# Fitting a minibinder to a ubiquinol-cytochrome c chaperone

The binder covers a largely helical surface of the ubiquinol-cytochrome c chaperone from Aliidongia, where glycines, alanines and larger hydrophobic residues lie among charged side chains. The structures and binding outcomes described here are all computational predictions, not measurements.

Target sequence: MAFAHLFGHSPEKIAAAAVHRAAVDQARLVPFYAEHGVPDTLDGRFEMIILHVFLVLHRLRGVAEAEKFGQTLYDVLFADMDRALREMGTGDLSVGKQVKRMAEGFAGRIKAYRDGLAGTTDLHDALRRNLYGTVAPRDEDLAFLAAYVRRQEQALAGQDVAEITAGRIAFAAL

Starting minibinder, 75 residues: DDDAIQLYFDLLFYLIFDGPDDYDIDDDGTIRGPSATFTIEEILDDDNDDIFASDPAARELIRRKRRLKRRLRRR

A model of the two together, with the target as the first chain:
Amino acid sequence: MAFAHLFGHSPEKIAAAAVHRAAVDQARLVPFYAEHGVPDTLDGRFEMIILHVFLVLHRLRGVAEAEKFGQTLYDVLFADMDRALREMGTGDLSVGKQVKRMAEGFAGRIKAYRDGLAGTTDLHDALRRNLYGTVAPRDEDLAFLAAYVRRQEQALAGQDVAEITAGRIAFAAL
Amino acid sequence: DDDAIQLYFDLLFYLIFDGPDDYDIDDDGTIRGPSATFTIEEILDDDNDDIFASDPAARELIRRKRRLKRRLRRR
Repeated sequence: MAFAHLFGHSPEKIAAAAVHRAAVDQARLVPFYAEHGVPDTLDGRFEMIILHVFLVLHRLRGVAEAEKFGQTLYDVLFADMDRALREMGTGDLSVGKQVKRMAEGFAGRIKAYRDGLAGTTDLHDALRRNLYGTVAPRDEDLAFLAAYVRRQEQALAGQDVAEITAGRIAFAAL
Repeated sequence: DDDAIQLYFDLLFYLIFDGPDDYDIDDDGTIRGPSATFTIEEILDDDNDDIFASDPAARELIRRKRRLKRRLRRR
């Protein structure tokens, strides 16, 4: 399994696991689903985790000393997703093939969120496609999530890279 | 096998983290650069370097691929 060894005791793996756990905990906050229309399905829950890991990688983008940490966080995410999919009995696709498809989908989502935050495309369209999929969100759901993502971008921008790569991250309140 | 899989993920991570900005990517992994359409698999095949070298995004990925391959040989 390509990512099985990521959960060793190296300080960097421990820190990345802590940041991944924080992203998962934030992504699980009930109001996203109960009040803001995110589908309360496996896919919607995965998409929220992806969104929060994106926010961390976005904060670290272009910071040379954070590249190894960013790679480790990326690997932790995919190891967790691969484990979850295998536990659900998604089939016996080769590890490389299955994980490769997940990584390609992740790359597309990252690009869409990044372009949306940069203003070269509409962030609402990225959120609609990635987060709501086949569900039609209300305009206020999209407005809430877009504002939420921008608040998180701002909050993370104010946190030291050294703290984040040591495993200490604080998402802004919902 | 394991090296090939690792190289694929390392290059894809580079694309999203520090790589070029001028591209689009589909959920199936197809990358549309300014002048060419390609996949990470195609970039990893050294025989394709000349085919994609004129595309700015592919060129950056080819350069990174070569660095990653050198790193794998050293271990």

Every change is made in the binder. Each mutant is built from and compared with the reference, the best design so far, which is initially the starting sequence.

## Mutant 1

Problem: Do F to L at position 17 and D to A at position 26 together compromise binding?

Solution: Yes, predicted binding is badly compromised, and both changes are dropped. Binder F17, in the first helix, rests against target L57, L60, R61 and E67, while binder D26 only grazes target E104. The mutant has no reliable modelled pose. Leucine may fill the ring's site poorly, but neither change is tested alone.

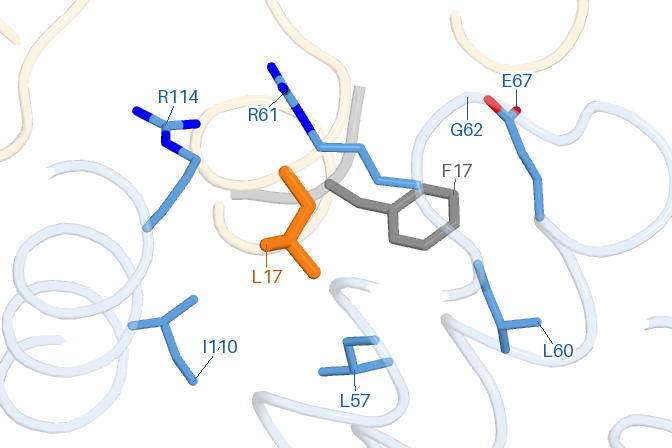
F to L at position 17 near target L57, L60, R61 and E67, with the old side chain gray, the new one orange and target residues blue. The close-ups each come from a single predicted structure, whose polar contacts are dashed; some don't hold up in repeat predictions, and the text doesn't count them.

## Mutant 2

Problem: Does I to Q at position 25 improve or worsen binding?

Solution: It greatly worsens predicted binding, so the reference stands. Binder I25, on the first strand, sits against target A107. With glutamine, the binder cannot be placed with confidence. A polar amide is probably a poor partner for alanine's methyl group.

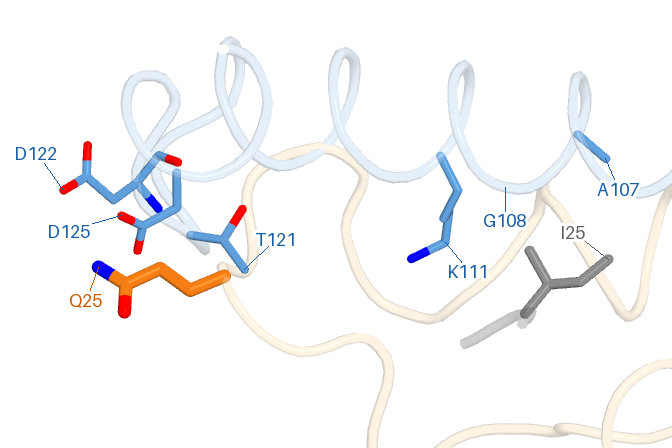
I to Q at position 25, with the mutant overlaid on the reference pose, near target A107, G108 and K111.

## Mutant 3

Problem: Could F to L at position 9, with S to N at position 35, weaken the interaction?

Solution: Unlikely; the pair is predicted to strengthen it, and this mutant becomes the reference. Binder F9, in the first helix, touches target F3, Y74, V99, K100 and A103. Leucine keeps the V99 contact and has a backbone hydrogen bond to Y74, while binder I16 loses its contact with that tyrosine. Loop position 35 has no lasting target contact before or after. The smaller side chain may let the helix settle better, although the credit cannot be divided.

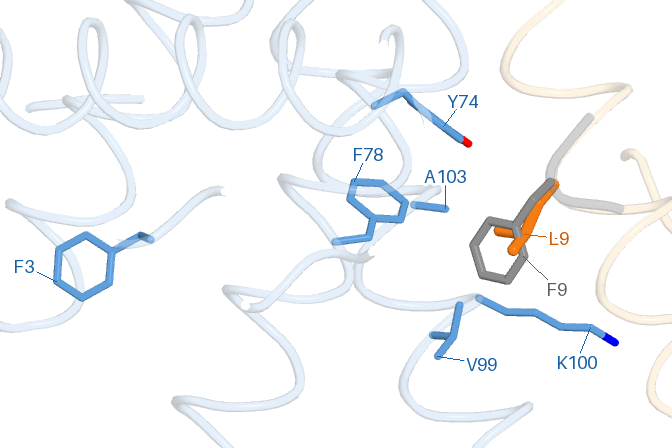
F to L at position 9, with target F3, Y74, V99, K100 and A103.

## Mutant 4

Problem: With D to N at position 27, does the binder lose or gain affinity?

Solution: It loses much of its predicted affinity, and the change is discarded. Binder D27 lies in a loop that skims target E104, G105, G108 and R109. Asparagine removes the charge while keeping the shape, yet no dependable pose emerges. Such faint contacts do not explain the size of the loss.

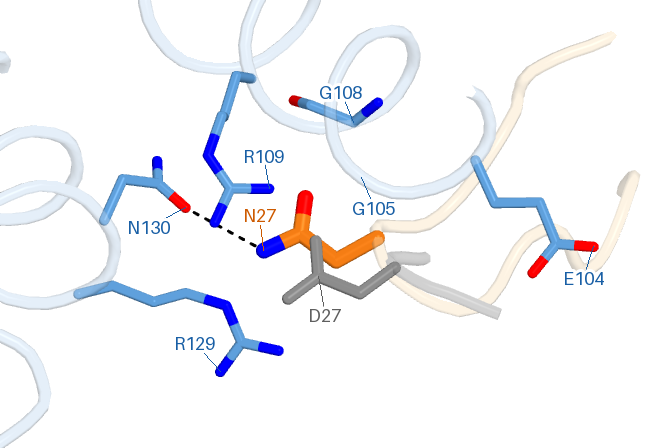
D to N at position 27, with target G105, G108, R109 and N130.

## Mutant 5

Problem: Does L to E at position 9 make the binder less effective?

Solution: Yes, it is predicted to bind less well, so leucine stays. Glutamate gives up the contact with target V99 and the backbone hydrogen bond to Y74, and brings a negative charge near target D75. Binder I5 and F17 also lose contact with target G96 and L57, respectively. Repulsion and lost hydrophobic packing plausibly both contribute.

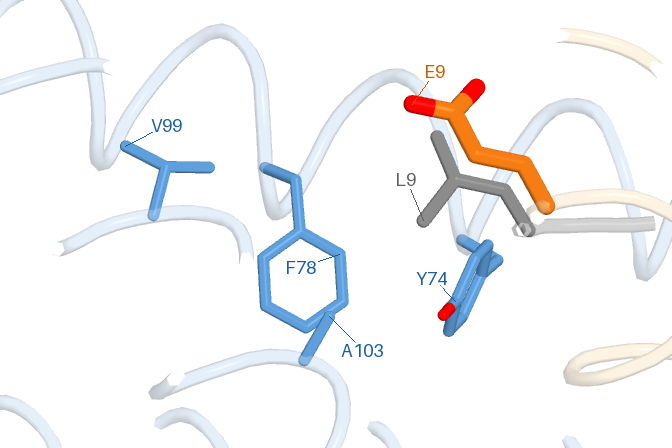
L to E at position 9, with target Y74, F78, V99 and A103.

## Mutant 6

Problem: On the current reference, does I to Q at position 25 compromise binding?

Solution: Yes, predicted binding falls sharply, and isoleucine is retained. Binder I25 lies against target A107 and K111, whereas glutamine only brushes E104, A107 and G108. Binder I5 and I16 gain contacts with target V99 and Y74, but binder F17 loses target L57. Together with mutant 2, this suggests that the strand needs a hydrophobic side chain here.

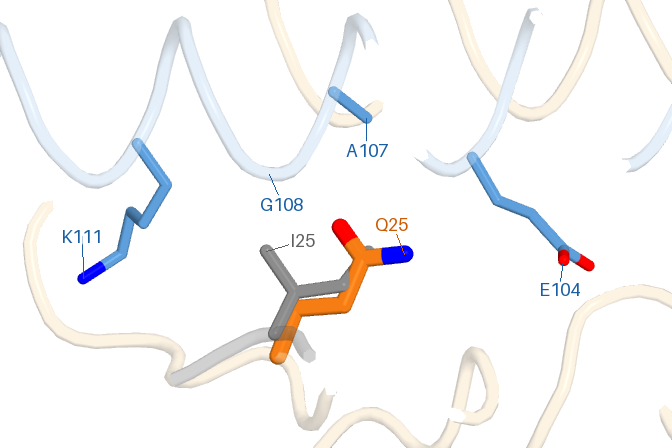
I to Q at position 25, with target E104, A107, G108 and K111.

## Mutant 7

Problem: Does E to D at position 41 improve or worsen binding?

Solution: It markedly worsens predicted binding, and the reference stands. Binder E41, in the second helix, scarcely reaches target K100 in this reference. The shorter aspartate forms a salt bridge with that lysine, and binder D24 gains one with target K111. These apparently favorable contacts leave the loss unexplained.

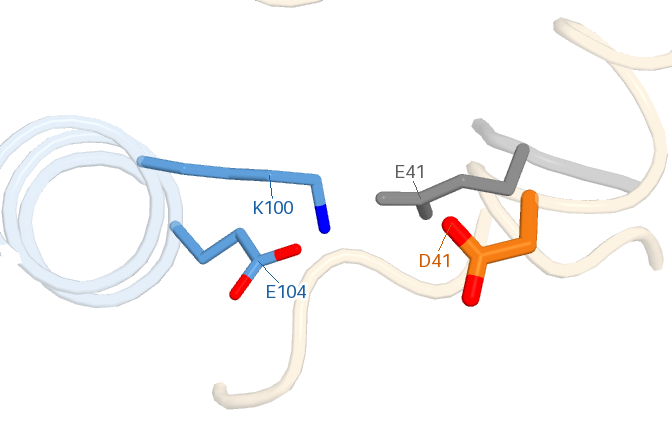
E to D at position 41, with target K100 and E104.

## Mutant 8

Problem: Could F to R at position 17 weaken the interaction?

Solution: Yes, it is expected to weaken it severely, so phenylalanine stays. The ring lies against target L57, L60, R61 and E67, and no trustworthy pose is found with arginine. A positive charge probably suits neither the leucines nor R61. Mutant 1 is also consistent with a preference for the ring.

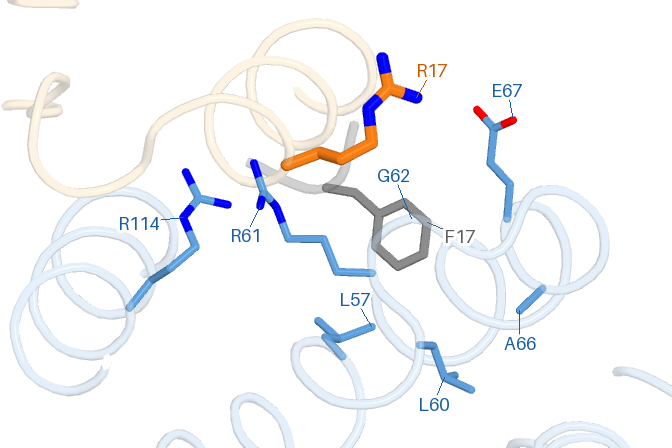
F to R at position 17, with the mutant overlaid on the reference pose, near target L57, L60, R61 and E67.

## Mutant 9

Problem: With E to Q at position 41, is affinity lost or gained relative to the reference?

Solution: The prediction is a large loss, and glutamate remains. Both side chains make only glancing contact with target K100. Elsewhere, binder L9, D24 and D27 gain contacts with target F78, K111 and R129, respectively. Binder L12 and Y23 lose packing against target A107 and K111, and binder R64 loses its salt bridge to target E67. This rearrangement may matter, but charge alone cannot explain position 41, since aspartate also fares poorly.

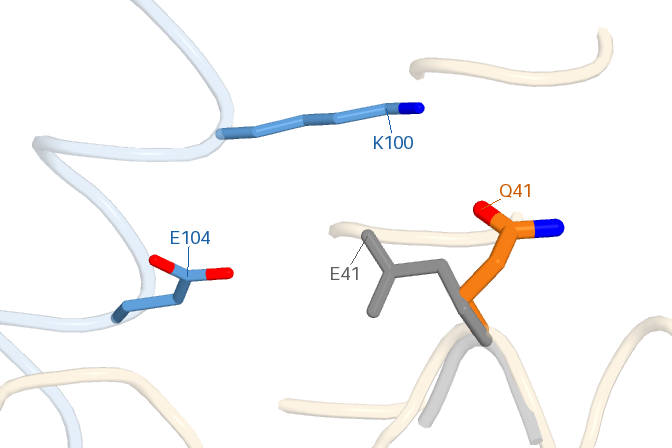
E to Q at position 41, with target K100 and E104.

## Mutant 10

Problem: Does Y to F at position 8 make the binder less effective?

Solution: No, it is predicted to bind more effectively, and the change joins the reference. Binder Y8, in the first helix, lies against target K100 and E104 and hydrogen-bonds to E104. Phenylalanine loses that bond but keeps the packing. The hydroxyl's bond may not repay the cost of shedding its water.

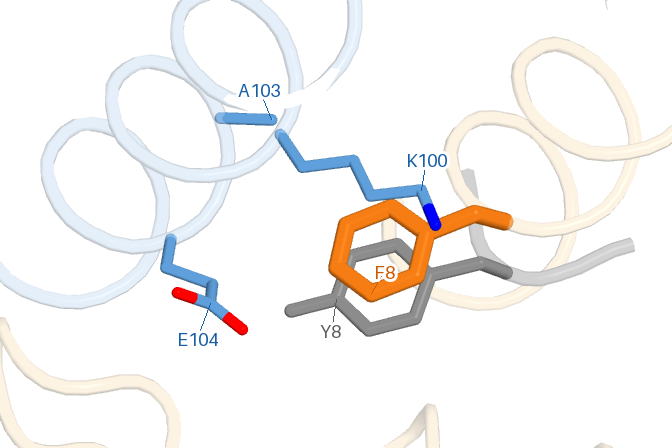
Y to F at position 8, with target K100, A103 and E104.

## Mutant 11

Problem: With binder F8 in place, does D to N at position 27 compromise binding?

Solution: It does not; predicted binding strengthens, and this mutant becomes the reference. Where aspartate only skims the surface, binder N27 makes a backbone-to-backbone hydrogen bond with target G105 and hydrogen-bonds to target N130 and the backbone of R109. An amide can donate hydrogen bonds as well as accept them, which may help seat the loop. The same change fares very poorly in mutant 4, which differs only at position 8, and the contacts do not explain this dependence.

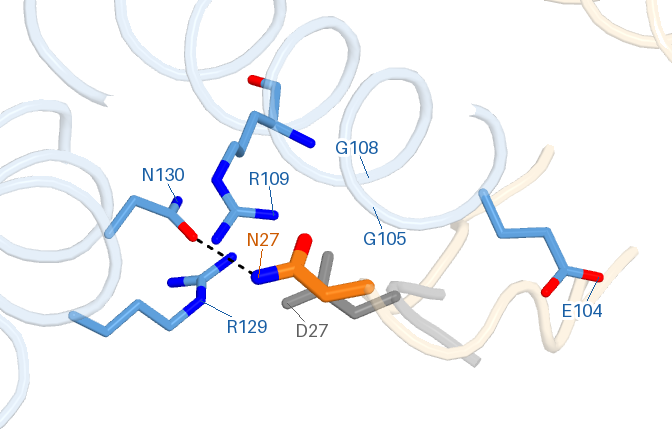
D to N at position 27, with target G105, R109, R129 and N130.

## Mutant 12

Problem: Do D to N at position 10 and L to Y at position 12 improve or worsen binding?

Solution: Together they greatly worsen predicted binding, and neither is kept. Both lie in the first helix. Position 10 retains its hydrogen bond to target Q71, while tyrosine at position 12 keeps leucine's contacts with target E104 and A107 but loses A103. Binder F17 trades target L57 for A66. The bulkier ring might nudge the helix, but either change could be responsible.

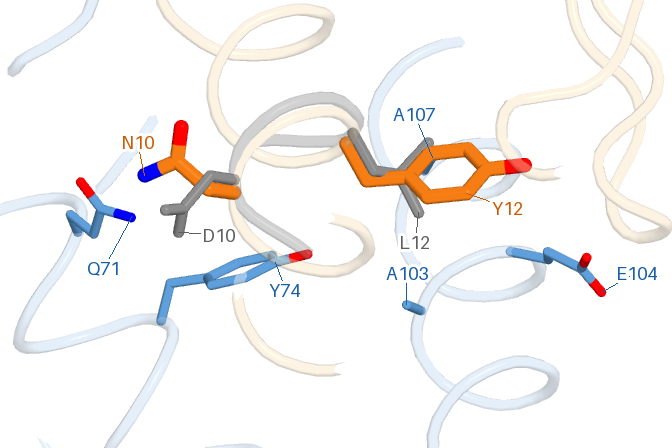
L to Y at position 12 and D to N at position 10, with target Q71, A103, E104 and A107.

## Mutant 13

Problem: Could Q to E at position 6 weaken the interaction?

Solution: Unlikely; predicted binding stays similar, and the reference is unchanged. Binder Q6, in the first helix, lightly touches target Q71 and D75, and glutamate makes no persistent contact. Binder D10 loses its hydrogen bond to target Q71, while binder G19 gains a backbone hydrogen bond to target R61. Position 6 appears peripheral.

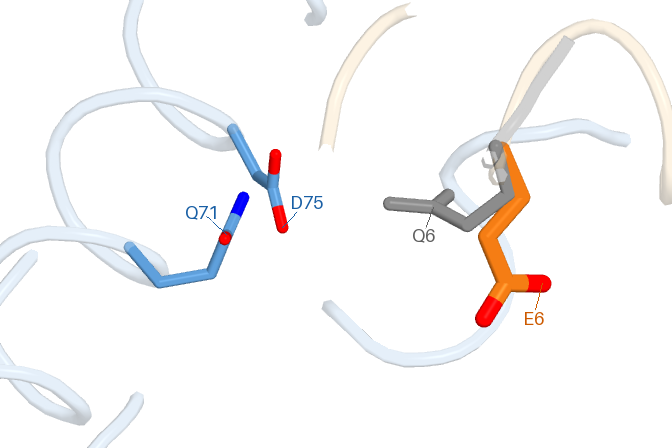
Q to E at position 6, with target Q71 and D75.

## Mutant 14

Problem: On the current reference, does E to D at position 41 bring a loss or a gain in affinity?

Solution: Neither is predicted, so glutamate stays. Binder E41 now forms a salt bridge with target K100, which aspartate preserves while lying near the like charge of target E104. The contrast with mutant 7 suggests that tolerance for this change depends on the rest of the binder.

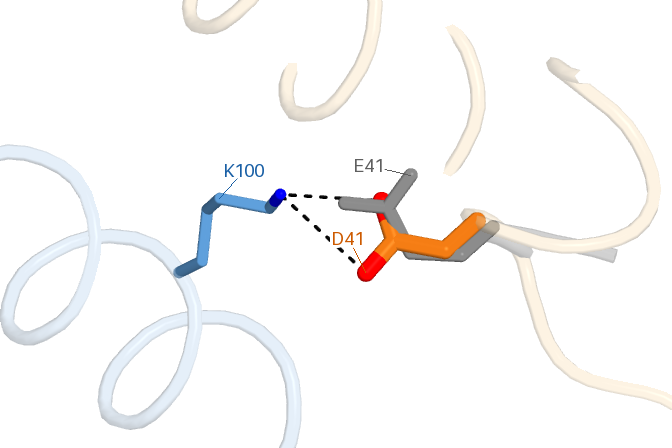
E to D at position 41, with target K100.

## Mutant 15

Problem: Do L to Y at position 12 and D to N at position 18 make the binder less effective?

Solution: No, it is predicted to bind about equally well, and neither change is adopted. Tyrosine again loses target A103. At position 18, in the first helix, asparagine replaces a like-charge encounter with target E67 by a hydrogen bond. Binder G19 gains a backbone hydrogen bond to target R61, and binder I25 reaches target G108. Relieved repulsion may offset a cost of tyrosine, or tyrosine may be harmless and position 10 responsible for the loss in mutant 12.

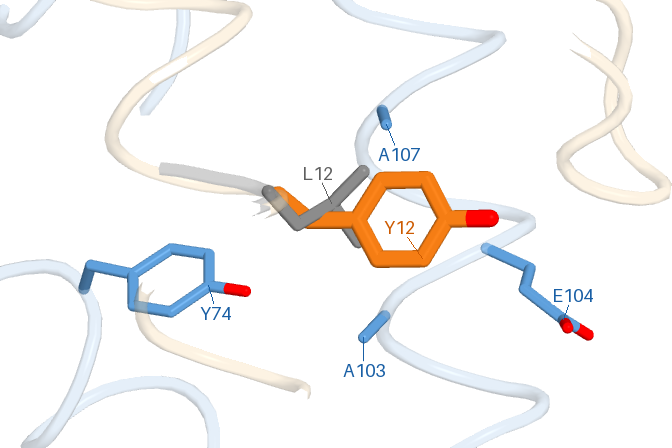
L to Y at position 12, with target Y74, A103, E104 and A107.

## Mutant 16

Problem: Do Q to E at position 6 and F to T at position 8 compromise binding?

Solution: Yes, predicted binding is severely compromised, and both are dropped. Threonine loses the ring's packing against target K100 and E104, and neither new residue holds a steady contact. The pose shifts, separating binder L12 from target A107, binder F17 from target L57, and binder R64 from target E67. Since the position 6 change is neutral alone, losing the ring is the likelier cause.

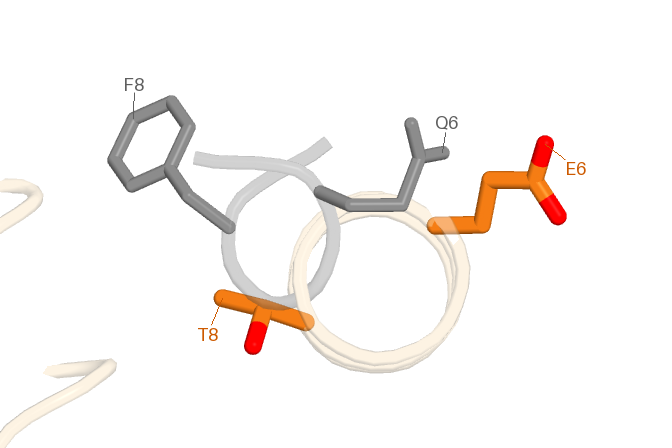
F to T at position 8 and Q to E at position 6, with the reference binder overlaid on the new pose and no target residue near enough to draw.

## What this target wants from a binder

The best design is mutant 11, predicted to bind far better than the start. It carries Y to F at position 8, F to L at position 9, D to N at position 27 and S to N at position 35.

Final sequence: DDDAIQLFLDLLFYLIFDGPDDYDIDNDGTIRGPNATFTIEEILDDDNDDIFASDPAARELIRRKRRLKRRLRRR

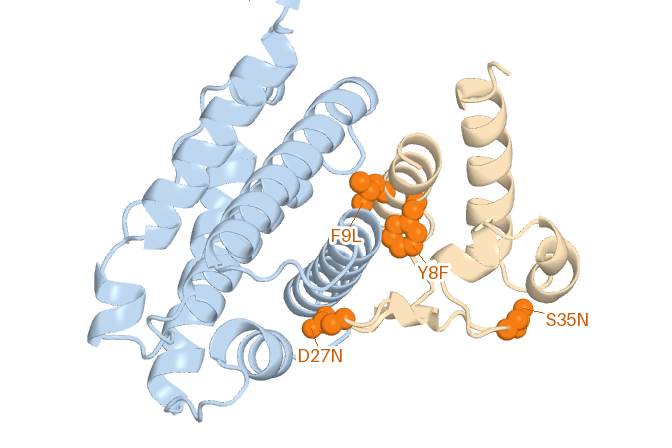
The whole final complex, with the target pale blue, the binder pale orange and side chains that differ from the start as orange spheres.

The predictions favor a hydrophobic face on the binder's first helix, with phenylalanine at position 8 against target K100 and E104, leucine at position 9 against target Y74 and V99, and phenylalanine at position 17 beside target L57 and L60. Binder I5, L12, F13 and I16 complete that face, though none is tested alone.

Beyond the helix, they favor isoleucine at position 25 against target A107 and, once binder F8 is present, a hydrogen-bonding asparagine at position 27. Glutamate is the safest choice at position 41, opposite target K100. Binder D21 and R64 add modelled salt bridges to target R61 and E67.

The predictions argue against glutamate at position 9, arginine at position 17, glutamine at position 25 or 41, and probably a small polar residue at position 8. They also favor retesting a change after the reference has moved on, because the same substitution can fare very differently in a slightly different binder.